Q: The target is coenzyme PQQ synthesis protein D (PqqD) from Bacillales: MIRRKKNLLEMVPVLKDNLKIDHENQRLIVPRTNLIERFSVRFLKQPSERKIQLDDLGFFVIRHIDGKSTVLELANVVETKLGDKASPVLERLVTFLSILESYDWLKWKEK

The starting binder is this nanobody: EVQLVESGGGLVKPGGSLRLSCAASGFSVSSRIMAWFRQAPGKEREFVSAITRRGITFYADSVKGRFTISRDNAKNSLYLQMNSLRAEDTAVYYCAAPALSINAPEFAYWGQGTLVTVSS

Here is the predicted structure of the unmutated complex.
């Protein structure tokens, strides 16, 4: 398989479609939809949505995940707009996106 | 409870190869991004390679084409195959993983390192 040396920089991050972004409060809104979570909503009175507070850098990145831009393109946007405040841009971005992936809030797509 | 233990370092001549291993406990190596870093004497730690939860890889430009990251879920281990070694690859190599904190996206768990020396 020629493509088995896939470079993460060439992949496109995509947020799961059931997530919402609260721009006013800089929050990621994650619905409780799996079986265990729905049990906790109904019987343990948990809210139907989780509200995940983001810092300024995390919110900036989330806003720019458009389902079309590669990780490299997103890193360039972050560096251009935030400059030294985001350094080291690529390492922090890759780590942030991979944490979203670990929570199953993000998937990867080939361009 | 989380522990990362590197092994496989040693002395090798330029052009040679080594395979580094990192045994993980307390979590699955396939549950999150795993990475290799290195620190040469008198220098800051630098990123070498990473593999995401879904197996997508990333390499520093200085090692691209020479190093290969992989993992074995059955052995709960991360590997770094290092080919065409150069003197500038001499460093202590570290295995690392993040704590999955959304507002502190950094590698929080580290092994003690394994020394790689590339010398004539």
């Amino acid at each position: 398989m020629i493509r088995r040396k896939k470079n993460l920089l060439e992949m496109v991050p995509v947020l799961k479609d059931n997530l919402k972004i609260d721009h006013e409060n800089q929050r990621l809104i994650v619905p409780r939809t799996n079986l265990i979570e729905r049990f906790s909503v109904r019987f343990l009175k948990q809210p139907s949505e989780r509200k995940i507070q983001l810092d300024d850098l995390g919110f900036f990145v989330i806003r720019h995940i458009d389902g079309k831009s590669t990780v490299l393109e997103l890193a360039n946007v972050v560096e251009t707009k935030l400059g030294d405040k985001a350094s080291p841009v690529l390492e922090r971005l890759v780590t942030f996106l991979s944490i979203l992936e670990s929570y199953d809030w993000l998937k990867w797509k080939e361009k | 409870e989380v522990q990362l233990v590197e092994s496989g370092g040693g002395l090798v001549k330029p052009g040679g190869s080594l395979r580094l291993s990192c045994a993980a406990s307390g979590f699955s190596v396939s549950s999150r991004i795993m990475a290799w870093f290195r620190q040469a004497p008198g220098k800051e730690r630098e990123f070498v390679s990473a593999i995401t939860r879904r197996g997508i890889t990333f390499y520093a430009d200085s090692v691209k084409g020479r190093f290969t990251i992989s993992r074995d879920n059955a052995k709960n281990s991360l590997y770094l195959q290092m080919n065409s070694l150069r003197a500038e690859d001499t460093a202590v190599y570290y295995c690392a993983a993040p704590a999955l904190s959304i507002n502190a996206p950094e590698f929080a768990y580290w092994g003690q390192g394994t020394l790689v020396t590339v010398s004539s």

A: All structures and effects on binding here are predictions from a model, not measurements.

Q: Numbering straight along each chain rather than by an antibody scheme, what does the binder mutation R54K do?

A: In CDR2, R54 lies against target E101 and W108, hydrogen-bonds to E101 through its backbone, and forms a salt bridge with target D104. Lysine is computed to be unfavorable, and the mutant has no reliable placement. Since the charge is unchanged, arginine's reach or broad, flat tip may matter.

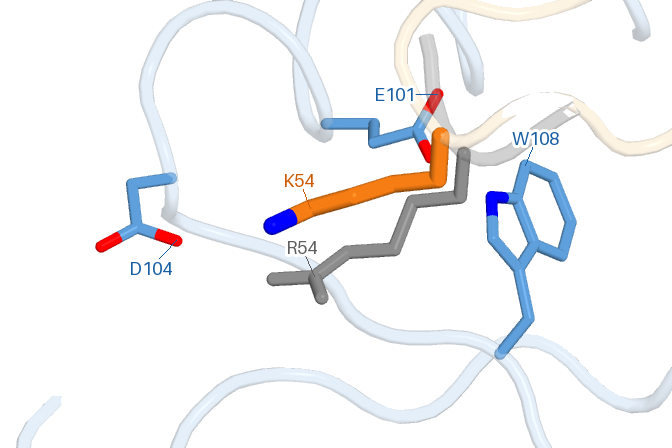
R54K, with the old side chain gray, the new one orange, and target E101, D104 and W108 blue. Throughout, dashed lines are the polar contacts of just the one model drawn; the description keeps to bonds found in a majority of the models.

Q: What about I56M, in the same loop?

A: I56 rests on a hydrophobic patch made of target L8, M11 and W108. The mutation is computed to be strongly unfavorable. No dependable complex emerges, but a flexible methionine plausibly fits less snugly than a compact, branched isoleucine.

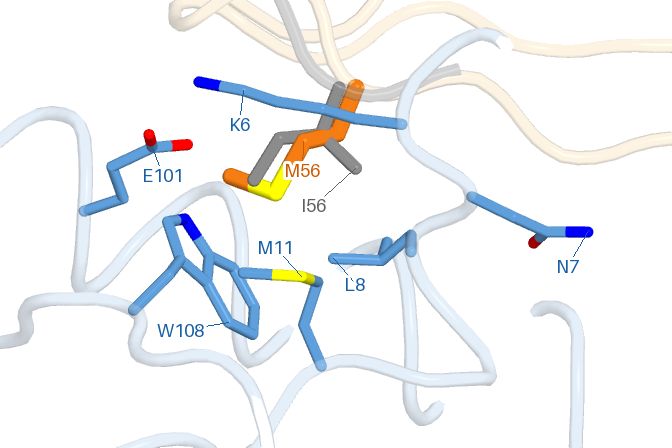
I56M near target L8, M11 and W108.

Q: How does N103H fare in CDR3?

A: N103 hydrogen-bonds to the backbone of target Q53 and D55 while touching L54 and D55. Histidine is computed to be highly unfavorable, leaving the binding mode uncertain. Its ring probably cannot reproduce the small amide's hydrogen-bond geometry.

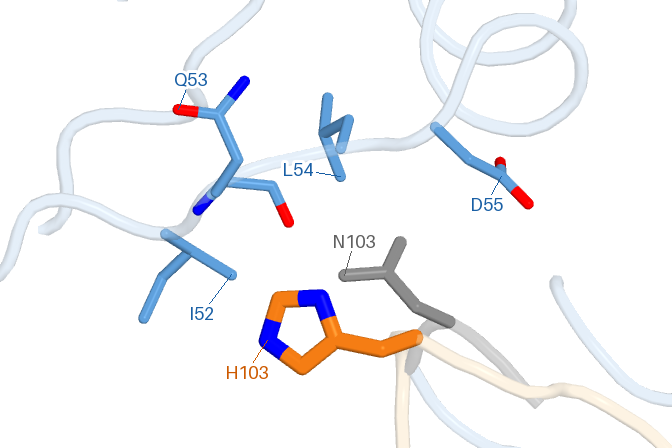
N103H beside target Q53, L54 and D55.

Q: And R53K?

A: This CDR2 arginine leans on target E101, with hydrogen bonds involving the backbone of each. The change is computed to be favorable, making this mutant the incumbent. K53 keeps the packing and its own backbone's bond to E101, but now touches target S102 and bonds to that residue's backbone instead of E101's. Binder F58 loses contact with target V94. The slimmer lysine may suit this helix end better.

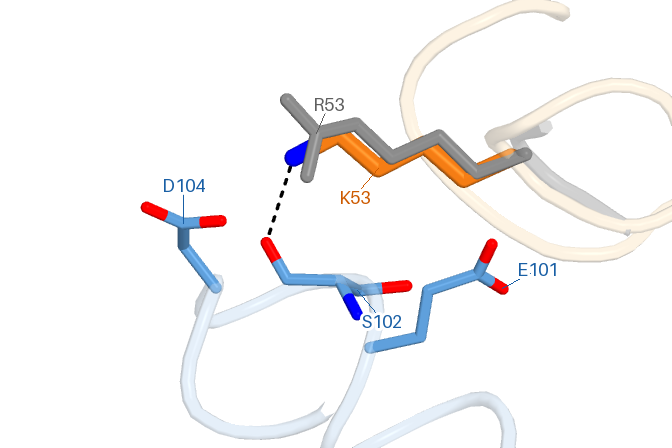
R53K with target E101, S102 and D104.

Q: With K53 carried forward, what happens with N103I?

A: It removes the amide that bonds to the backbone of target Q53 and D55, and is computed to be very unfavorable. The model cannot place this mutant convincingly. Isoleucine's side chain makes no hydrogen bonds, so together with histidine it suggests a need for both the polarity and the shape of asparagine.

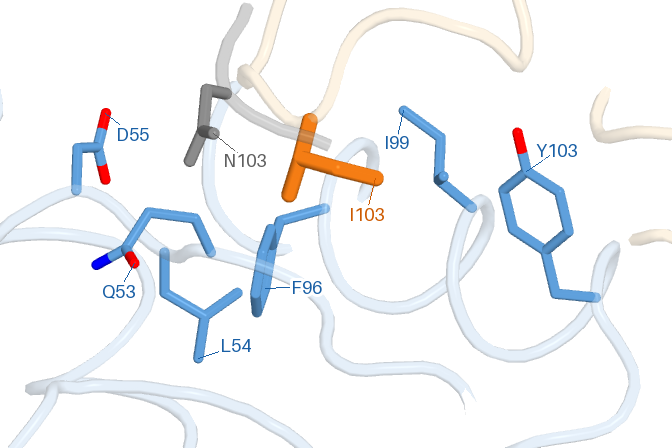
N103I laid onto the incumbent's pose, near target Q53, L54 and D55.

Q: What does K53H do?

A: K53 packs against and hydrogen-bonds with target E101 and S102. Replacing it is computed to be strongly unfavorable, with no trustworthy structure to inspect. Histidine is shorter than lysine or arginine and mostly neutral, so reach and positive charge may both count.

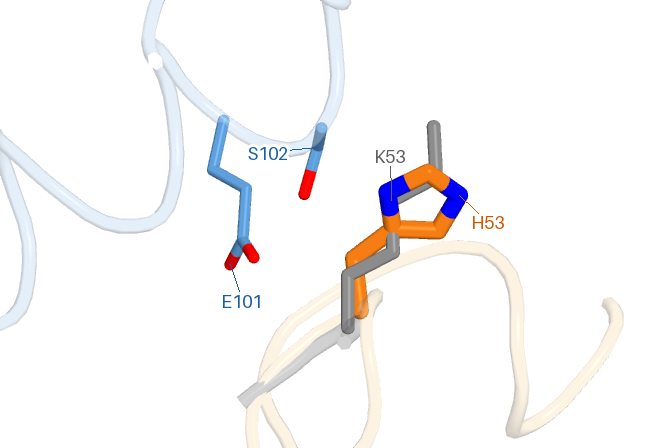
K53H next to target E101 and S102.

Q: How about S101D?

A: S101 in CDR3 only grazes target I99. Aspartate is computed to be favorable and joins K53 in the incumbent. It too hardly meets I99. Elsewhere, binder I102 gains contact with target L54, while binder R54 loses both its salt bridge to target D104 and its closeness to the like-charged target K16. The local contacts don't explain the gain, which may be indirect.

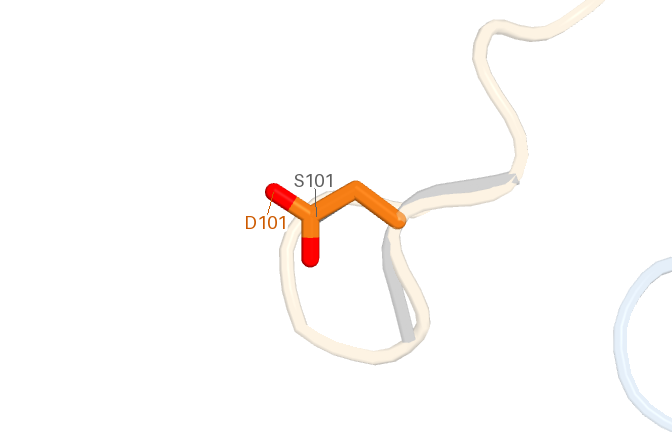
S101D, with no target residue near enough to draw.

Q: What comes of L100H on that background?

A: The binder's L100, in CDR3, nestles against target I99, S102 and Y103, and its backbone hydrogen-bonds to Y103. Histidine is computed to be highly unfavorable, and the docking becomes uncertain. A polar ring seems a poor match for this largely hydrophobic stretch of helix.

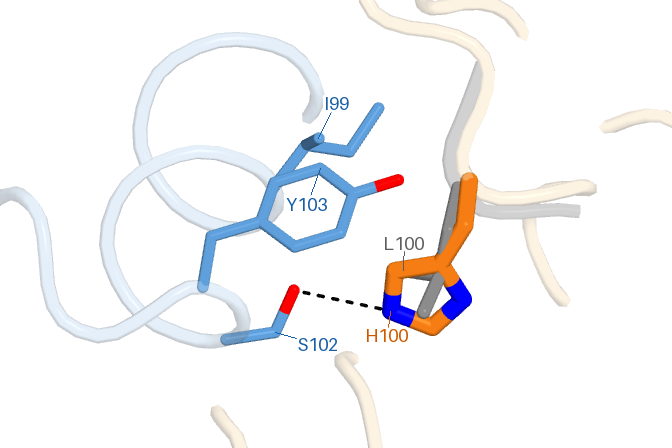
L100H with target I99, S102 and Y103.

Q: And P105N, further along CDR3?

A: P105 sits against target T95 and F96. This mutation is computed to be very unfavorable. No clear pose results, but asparagine presumably sacrifices both proline's nonpolar surface and its restraint on the loop.

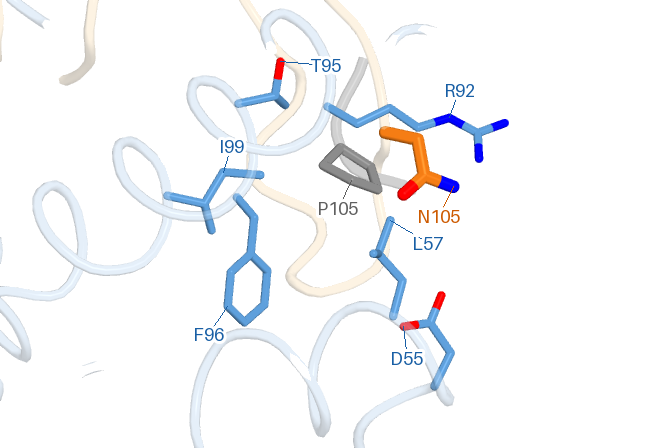
P105N among target residues including R92, T95 and F96.

Q: Back in CDR2, what is the effect of I56F?

A: Isoleucine covers target L8, M11 and W108, and exchanging it is computed to be strongly unfavorable. F56 keeps those partners and adds target K6, to which binder T57 gains a backbone hydrogen bond. However, binder K53 loses its backbone bond to target E101, and binder F58 leaves target L8. The larger ring appears to push the loop out of position.

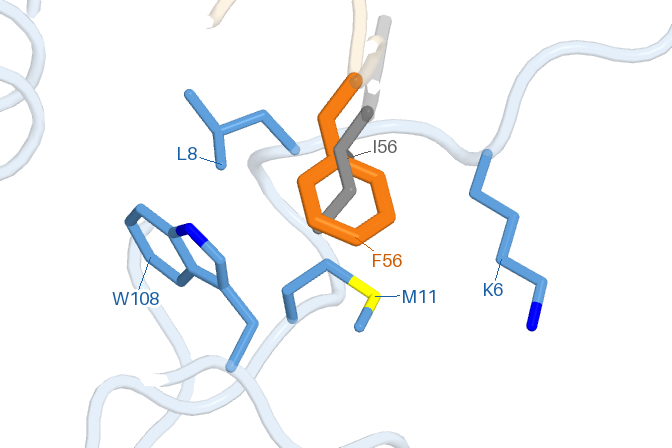
I56F against target K6, L8, M11 and W108.

Q: What about L100A?

A: This trims the leucine that meets target I99, S102 and Y103. It is computed to be highly unfavorable, without a credible complex. Alanine could still make the backbone hydrogen bond, so lost side-chain packing is the likelier cause.

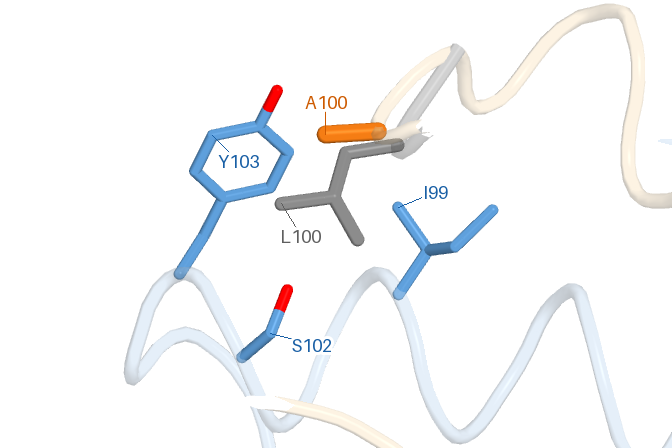
L100A beside target I99, S102 and Y103.

Q: How does T52Y compare with the incumbent?

A: T52 in CDR2 touches just target L8. Tyrosine is computed to be very unfavorable. It reaches target L8, V94, S98, E101 and W108 and hydrogen-bonds to the V94 backbone, yet binder R54 loses target W108 and binder L100 loses target I99. Its bulk may gain those contacts by prying more useful ones apart.

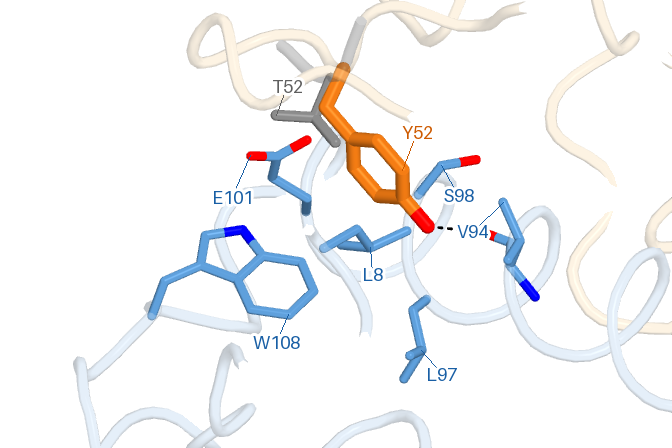
T52Y amid target L8, V94, S98, E101 and W108.

Q: What happens with L100P?

A: The leucine offers packing against target I99, S102 and Y103, plus a backbone bond to Y103. Proline is computed to be strongly unfavorable, and the mutant's position is unresolved. With a short ring and no backbone NH, it could disturb packing, hydrogen bonding and loop shape at once.

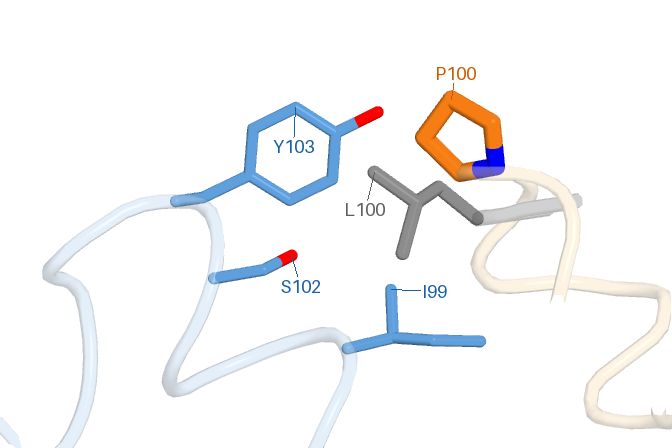
L100P near target I99, S102 and Y103.

Q: And F107I?

A: F107 in CDR3 merely brushes target E91 and T95. The mutation is computed to be highly unfavorable, yielding no reliable pose. Such light contacts don't account for that; perhaps the ring supports CDR3 itself.

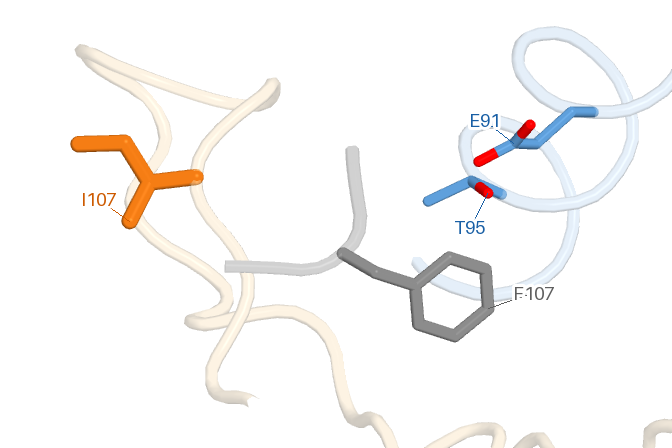
F107I overlaid on the incumbent's pose, with target E91 and T95.

Q: What does L100F give?

A: It puts an aromatic ring where leucine meets target I99, S102 and Y103, and is computed to be very unfavorable. The model finds no convincing arrangement. Taken with histidine, alanine and proline, this suggests that leucine's size and shape matter beyond hydrophobicity alone.

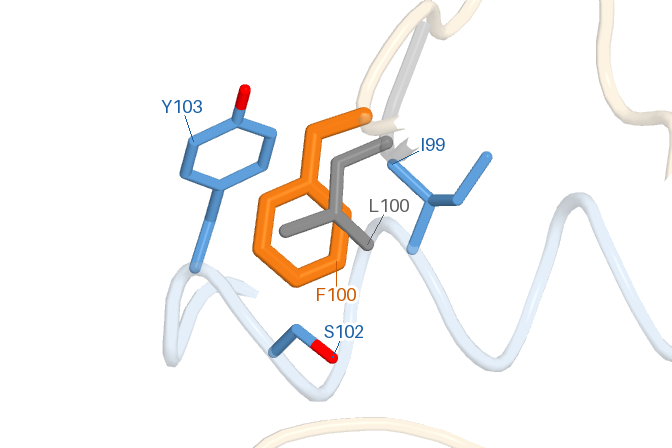
L100F alongside target I99, S102 and Y103.

Q: How does F58L turn out?

A: In the incumbent, this CDR2 phenylalanine contacts target L8, L9 and L90. Leucine is computed to be favorable and is carried forward with K53 and D101. L58 retains target L9, gives up L8 and L90, and picks up N7. A smaller hydrophobic side chain may settle more easily against this target loop.

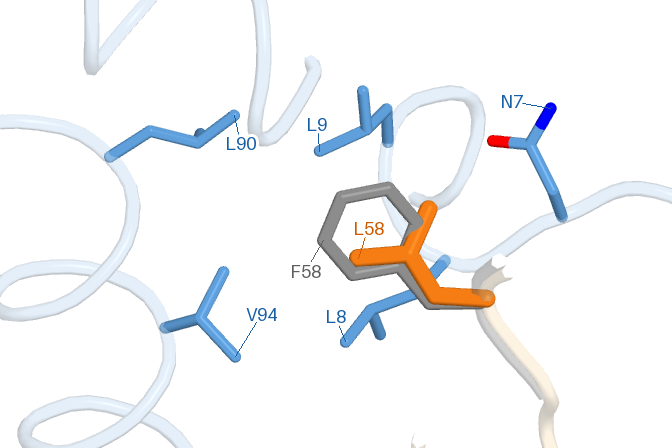
F58L with target N7, L8, L9 and L90.

Q: With L58 nearby, what does I56F do?

A: I56 still lies on target L8, M11 and W108. Phenylalanine is computed to be unfavorable, though less severely than before. It again adds target K6. Binder T57 gains contact with target K5 and a backbone bond to K6, and binder L58 reaches target L90. But binder K53 loses its hydrogen bonds to target E101 and S102, along with the salt bridge to D104 that it has in the incumbent. The ring again seems to cost the loop its polar anchoring.

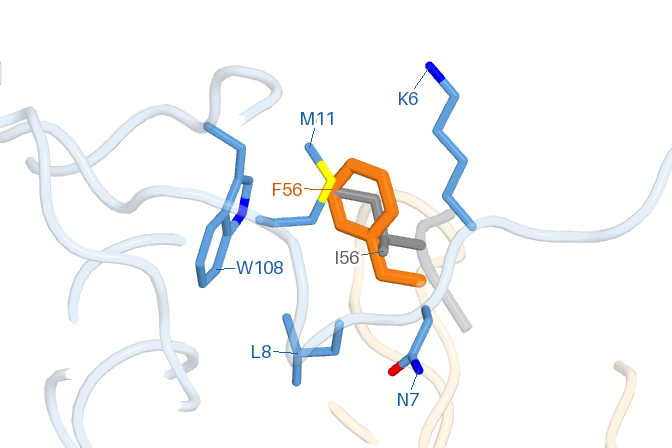
I56F in the L58 background, near target K6, L8, M11 and W108.

Q: What about T52I?

A: Threonine's partner is still target L8. Isoleucine is computed to be about neutral, so the incumbent stays. The new side chain touches target L8, E101 and W108, and binder R54 gains a hydrogen bond to the W108 backbone. Binder K53 loses its bond to target S102 and its salt bridge with D104, so gains and losses may cancel.

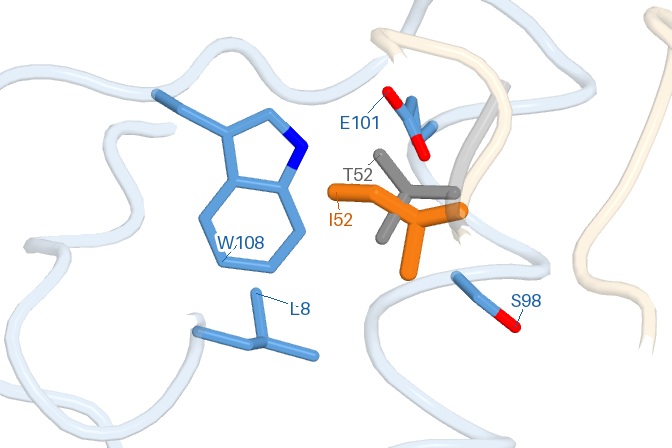
T52I beside target L8, S98, E101 and W108.

Q: Which design ranks highest overall?

A: R53K+F58L+S101D, which is computed to be far more favorable than the start and has a confidently predicted interface. Its sequence is: EVQLVESGGGLVKPGGSLRLSCAASGFSVSSRIMAWFRQAPGKEREFVSAITKRGITLYADSVKGRFTISRDNAKNSLYLQMNSLRAEDTAVYYCAAPALDINAPEFAYWGQGTLVTVSS

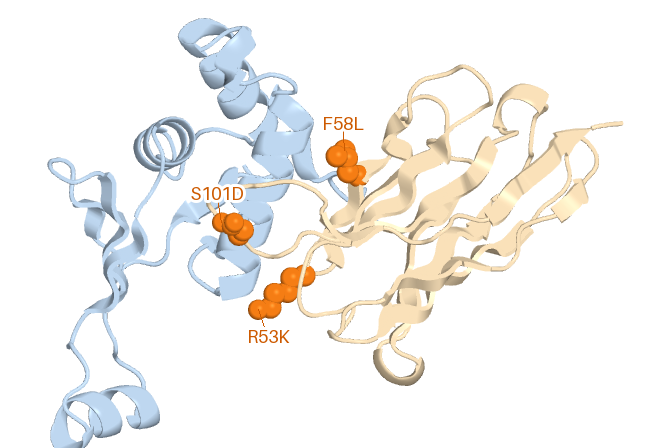
The final complex, with the target pale blue, the binder pale orange, and binder K53, L58 and D101 as orange spheres.

Q: What does this target want from a binder?

A: The predictions favor an interface carried by CDR2 and CDR3. In CDR2, they favor long, positive side chains near target E101 and D104, specifically lysine at 53 and arginine at 54. Isoleucine at 56 suits the patch of target L8, M11 and W108, leucine at 58 suits target N7 and L9, and position 52 accepts threonine or isoleucine.

In CDR3, they favor leucine at 100 against target I99, S102 and Y103, asparagine at 103 bonding to the target backbone, and proline at 105 against target T95 and F96. Binder I102 adds hydrophobic packing around target F96, though no mutant tests it. Aspartate at 101 and phenylalanine at 107 are preferred despite little direct contact.

The predictions argue against large aromatics at binder positions 52 and 56, methionine at 56, histidine at 53, and every replacement tried at 100, 103, 105 and 107. They favor side chains that fit while preserving their neighbors' interactions over those that simply touch more of the target.